Target, a RING-type domain-containing protein from Bacteroidota (possibly a single domain of it): MAEVRIACPKCDWEPDGKPYWSCTCGHVWNTFDTGGRCPACKKQWEWTQCVVHAGGCLAMSPHLDWYRGLDEWLEEEISKIEVIVETS

Starting binder, a nanobody: EVQLVESGGGLVQAGESLRLSCAASGSIDDYESMGWYRQPPGKQREGVAAINVQQGEDYAESVKGRFAISKANAKNTVYLQMNSLRPEDTAVYYCKVWLSRNDYWGQGTQVTVSS

The target site comprised strand residues W21, S22, W47, T48, Q49 and M60, and loop residues Y20, W45, C50 to H53, L58 and A59. The nanobody met it mainly through CDR2 and CDR3, with Q54 hydrogen-bonding to the backbone of target S22, W47 and Q49. Numbering is sequential along each chain, not an antibody scheme.

Every structure and binding outcome here came from computation rather than experiment. Each step edited the parent sequence, meaning the best design up to that point.

## Step 1: S33R+V53L

Given S33R+V53L, the variant was expected to fall far short of the parent sequence in binding. In CDR1, S33 had grazed target Q49 and M60, while V53 in CDR2 had rested against target W45. The variant could not be placed reliably. Both side chains grew, so crowding was plausible, but neither edit could be singled out.

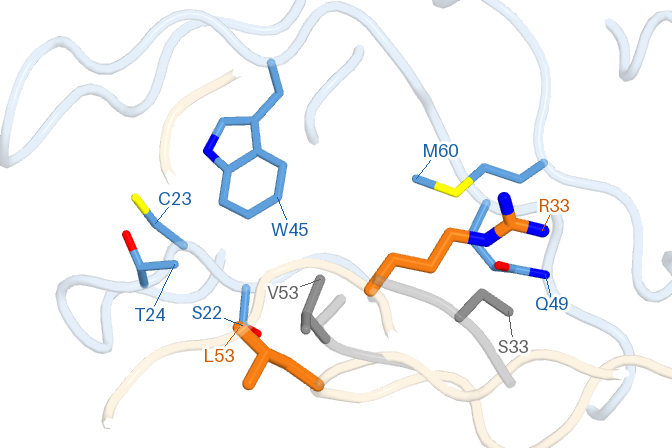
S33R+V53L near target W45, Q49 and M60, with old side chains in gray, new ones in orange and target residues in blue. Throughout, dashed lines are the polar contacts of just the one model drawn; some don't hold up in repeat predictions, and the text doesn't count them.

## Step 2: N52T+D58F+W98F

For N52T+D58F+W98F, predicted binding was weaker than the parent sequence's. Binder N52 had touched target Q49, binder D58 had hydrogen-bonded to target V52 and H53, and binder W98 had covered target W47 and M60. Phenylalanine cannot make aspartate's hydrogen bonds, but with several edits and an uncertain pose, the cause stayed open.

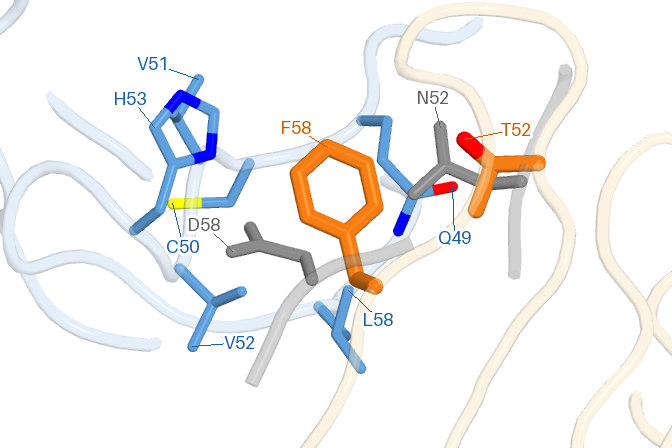
D58F and N52T near target Q49, V52, H53 and L58.

## Step 3: Q55L

Q55L was predicted to make a better binder and was carried forward. This CDR2 glutamine had hydrogen-bonded to the backbone of target Q49 and C50. Leucine gave that up, kept contact with target Q49 and V51, and reached target Y20 and W21. Covering this largely nonpolar patch apparently outweighed the lost bonds.

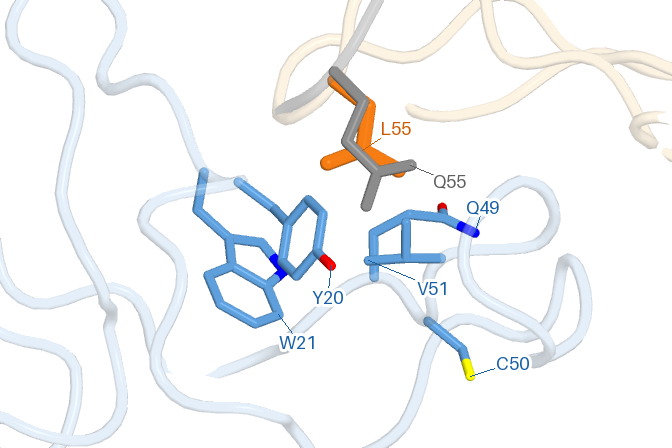
Q55L beside target Y20, W21, Q49 and V51.

## Step 4: W98D

With W98D, the variant was expected to bind less well than the parent sequence. The CDR3 tryptophan had lain against target W47 and M60, whereas aspartate held no lasting contact. In this background, removing the large ring probably left that hydrophobic surface poorly covered.

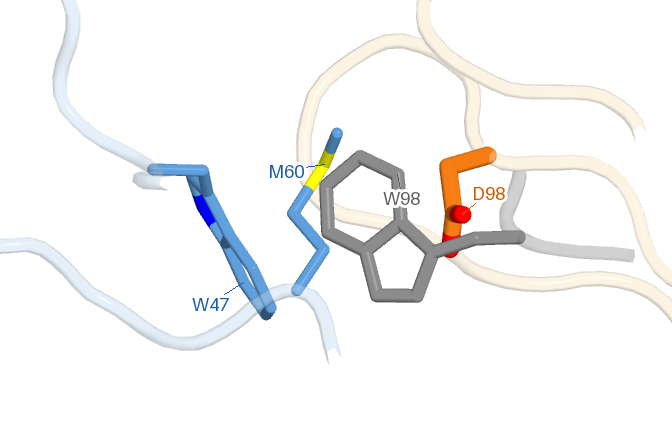
W98D beside target W47 and M60.

## Step 5: S33W

For the S33W variant, expected binding was far weaker than the parent sequence's. Serine had only brushed target Q49 and M60, and tryptophan left the complex without a dependable pose. Together with the arginine in step 1, this suggested little room at binder position 33.

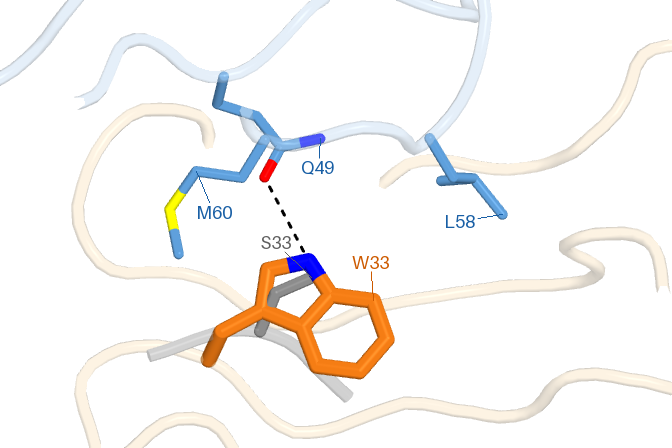
S33W near target Q49, L58 and M60.

## Step 6: R101L

R101L was modelled as a worse binder. Leucine preserved this CDR3 position's contact with target W47 but could not keep arginine's salt bridge to target E46, the likeliest cost. Elsewhere, binder N52 gained a hydrogen bond to target Q49, and framework Y37 left target L58.

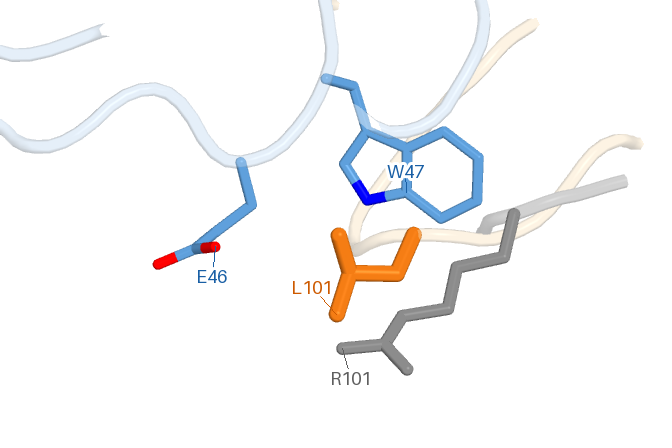
R101L beside target E46 and W47.

## Step 7: D58S

Given D58S, the variant was expected to surpass the parent sequence in binding, and it took over that role. The CDR2 aspartate had hydrogen-bonded to the backbone of target V52 and H53 and to the H53 side chain. Serine merely skimmed target V52 and L58.

Any benefit probably arose elsewhere. Binder E32 met target W47, binder S33 settled against target M60, and binder N52 hydrogen-bonded to target Q49, although binder Y37 and L55 lost target L58 and W21, respectively.

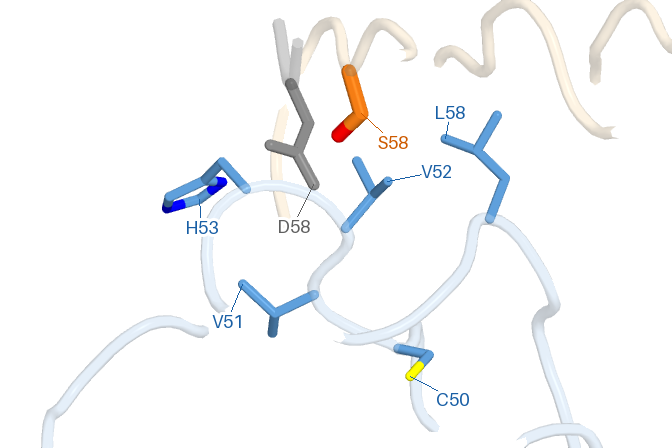
D58S beside target V52, H53 and L58.

## Step 8: Y59R

For Y59R, predicted binding was far weaker than the parent sequence's. This CDR2 tyrosine had made only glancing contact with target V52 and L58, yet with arginine no trustworthy pose emerged. Such light contacts did not explain so large a drop.

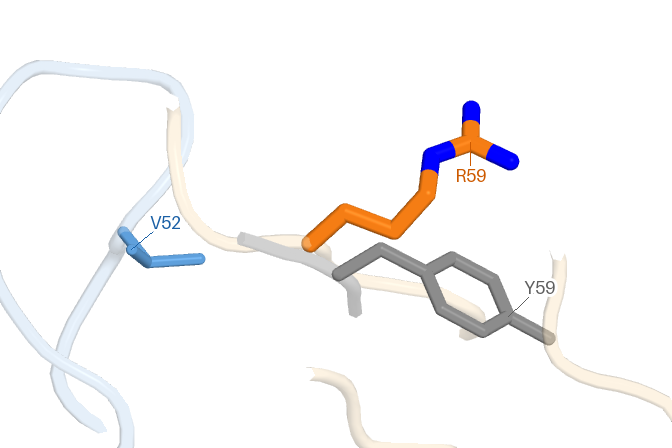
Y59R near target V52.

## Step 9: N52S+S100P

N52S+S100P was predicted to be a better binder and became the parent sequence. At binder position 52, serine lost asparagine's hydrogen bond to target Q49 and its contact with target M60. In CDR3, S100 had made no stable contact, but now the backbones of P100 and L99 both hydrogen-bonded to target W47. Binder E32 moved from target W47 to W45 and formed a salt bridge with target K43.

Proline may have stiffened CDR3 in a useful shape, though the edits were never tested separately.

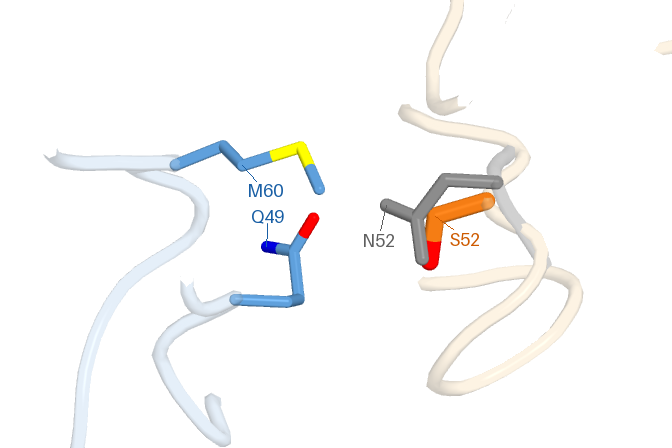
N52S beside target Q49 and M60.

## Step 10: Q54D+D103F

With Q54D+D103F, the variant was expected to fall far below the parent sequence in binding. Binder Q54 had nestled among target W21, W45 and Q49 while hydrogen-bonding to the target backbone, and D103 in CDR3 had touched target W47. The variant's placement was uncertain. A shorter, charged aspartate might fit glutamine's aromatic surroundings poorly, but D103F could also have been responsible.

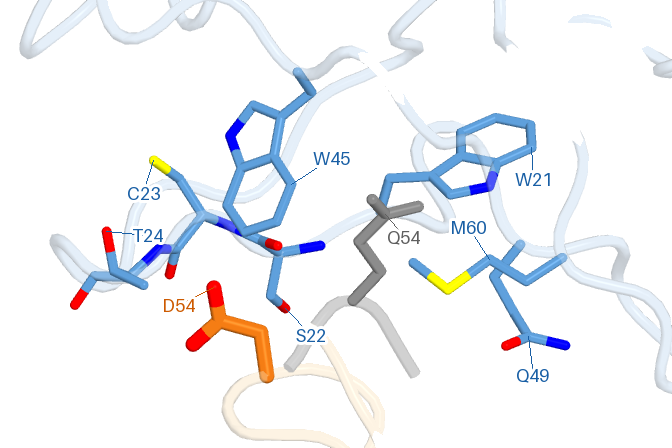
Q54D, overlaid on the earlier design's pose, among target W21, S22, W45 and Q49.

## Step 11: W98D

For W98D in the updated parent sequence, expected binding was weaker. Aspartate lost target W47 and only grazed M60. The salt bridges from binder E32 and R101 disappeared, as did binder L99's hydrogen bond. New contacts from binder Y37 to the target L58 backbone and from binder S52 to target Q49 apparently did not compensate.

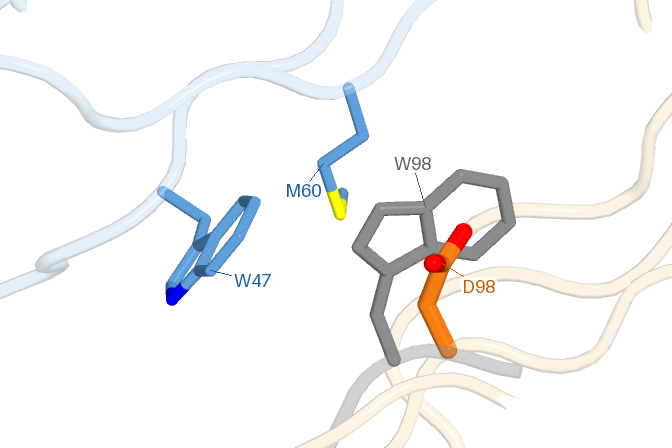
W98D near target W47 and M60.

## Step 12: S58D

S58D was modelled as a neutral change and was not kept. Aspartate restored the hydrogen bonds to target V52 and H53, and binder S33 and S52 bonded to target Q49. However, binder E32 lost target K43 and W45, and binder S33 lost target M60. These changes seemed to cancel, so serine's advantage in step 7 appeared to depend on background.

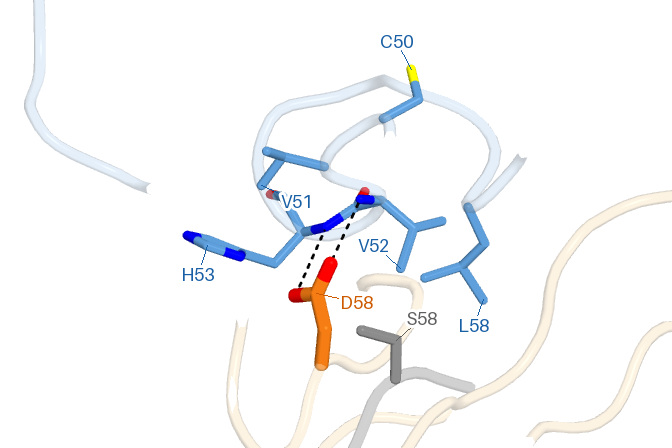
S58D beside target V52, H53 and L58.

## Step 13: E32L+S58D

Given E32L+S58D, the variant was expected to roughly equal the parent sequence in binding, and it was set aside. In CDR1, leucine exchanged glutamate's contacts with target K43 and W45 for a hydrophobic one with target M60. Binder D58 again bonded to target V52 and H53. Comparison with step 12 suggested that E32L cost little here, where S58D alone had already broken the K43 salt bridge.

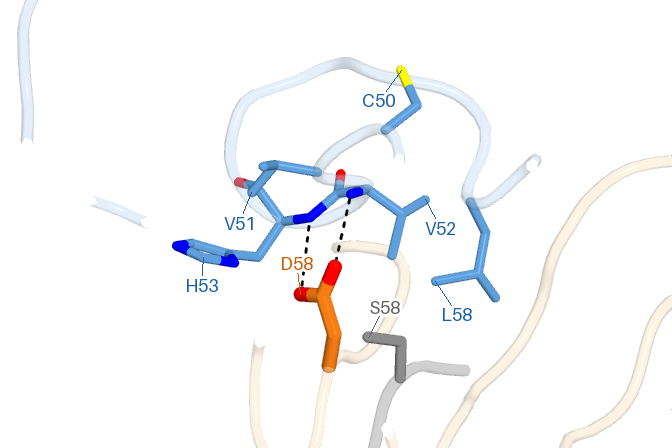
S58D near target V52, H53 and L58.

## Step 14: Y59N

For the Y59N variant, predicted binding was far weaker than the parent sequence's. Asparagine lost tyrosine's faint contact with target V52 and L58. Binder S33, Q54 and L99 also lost interactions with target M60, Q49 and W47, respectively. Taken with step 8, this hinted that the tyrosine supported the binder's own shape or orientation.

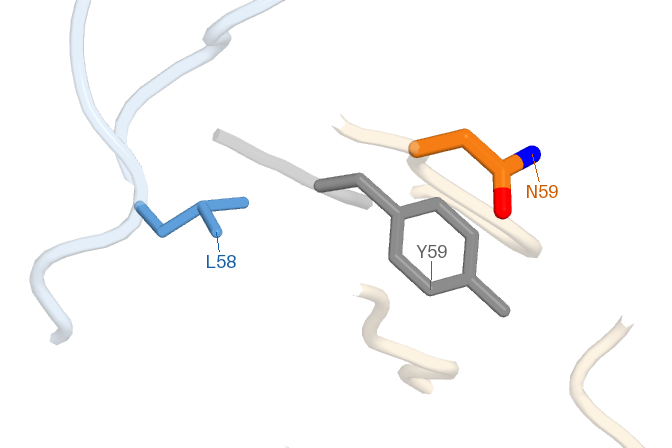
Y59N near target L58.

## Step 15: L99T

L99T was predicted to be a far worse binder. The backbone hydrogen bond from this CDR3 position to target W47 dwindled to a light touch, and binder E32 and R101 lost their salt bridges. Threonine offers the same backbone groups, so its smaller, beta-branched side chain probably acted indirectly by reshaping the loop.

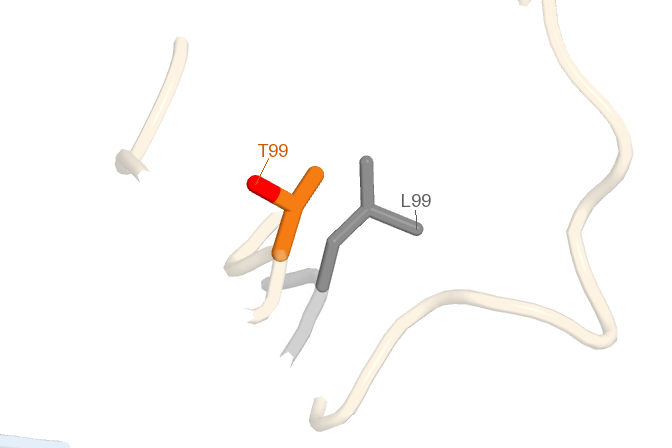
L99T, with no target residue close enough to be drawn.

## Step 16: E32D

With E32D, the variant was expected to trail the parent sequence in binding. Aspartate kept the charge but lost the salt bridge to target K43 and only brushed target W45, W47 and M60. One carbon shorter, it probably lacked glutamate's reach without offering the hydrophobic contact that leucine had.

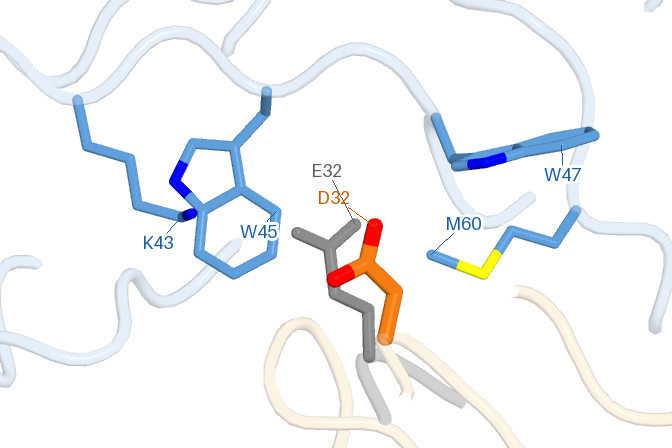
E32D near target K43, W45, W47 and M60.

## Step 17: S58D+W98D

For S58D+W98D, expected binding was on par with the parent sequence's, which stayed in place. Binder D98 lost target W47 and skimmed M60, while binder D58 regained its bonds to target V52 and H53. Binder A50 and Y37 also engaged target L58. Since W98D alone had been a predicted loss, the added grip on this target loop may have offset it.

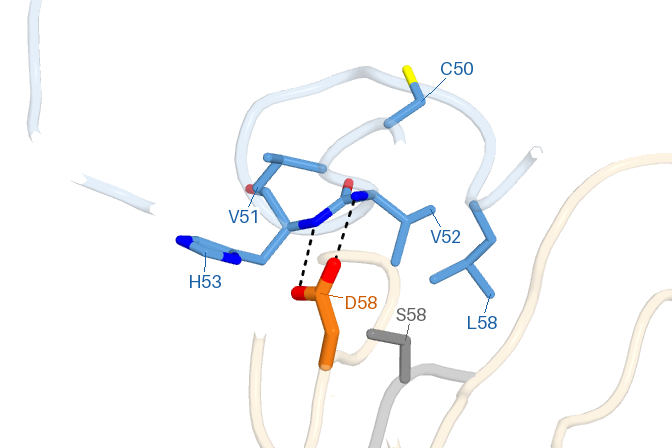
S58D next to target V52, H53 and L58.

## Step 18: E32L+S58L+W98D

E32L+S58L+W98D was modelled as a better binder and was carried forward. Binder L32 gave up target K43 and W45 to lie against W47 and M60, the surface that binder W98 had covered, while D98 kept contact with M60. Leucine at binder position 58 replaced serine's light touch with firmer contact against target Q49, V52 and L58.

Binder S52 hydrogen-bonded to target Q49 and binder L55 regained target W21, although binder L99's hydrogen bond and R101's salt bridge were lost. L32 may have taken over the tryptophan's role, but no single edit could be credited.

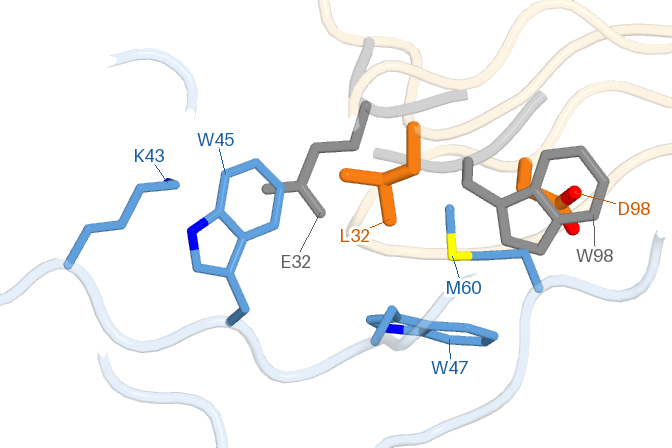
E32L and W98D near target K43, W45, W47 and M60.

## Overall best design

The step 18 variant was the best overall: EVQLVESGGGLVQAGESLRLSCAASGSIDDYLSMGWYRQPPGKQREGVAAISVQLGELYAESVKGRFAISKANAKNTVYLQMNSLRPEDTAVYYCKVDLPRNDYWGQGTQVTVSS

It differed from the start by E32L+N52S+Q55L+D58L+W98D+S100P. Its predicted binding was far better than the starting design's, and its interface was modelled with confidence.

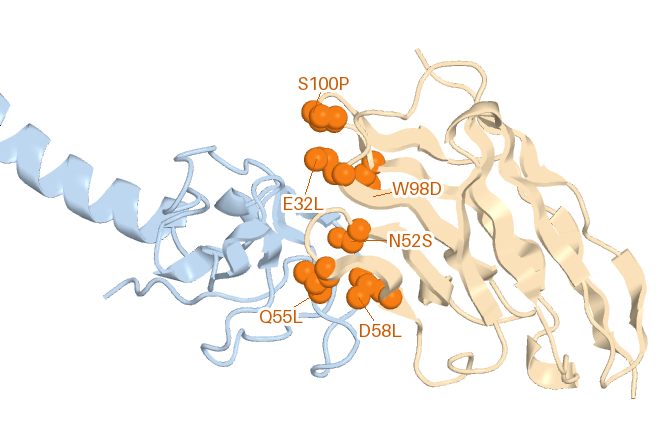
The whole final complex, with the target in pale blue, the binder in pale orange and side chains that differ from the start as orange spheres.

## What the predictions favored

CDR2 carried most of the interface. The favored binder kept Q54 bonded to the target backbone among target W21, W45 and Q49, with V53 against target W45 and S52 hydrogen-bonded to target Q49. Leucine at binder position 55 suited the patch around target W21 and V51. Binder position 58 accepted serine, aspartate or leucine depending on background, with leucine covering target V52 and L58 in the best design.

The predictions also favored hydrophobic cover for target W47 and M60, supplied by binder W98 or, in the final combination, L32. Binder position 33 did best as a small serine. Binder Y59 and L99 were worth keeping despite little direct side-chain contact, as was R101, although the best design did without its salt bridge.

The edits to avoid, by prediction, were bulky side chains at binder position 33, Y59R, Y59N, L99T, R101L, E32D, and W98D on its own.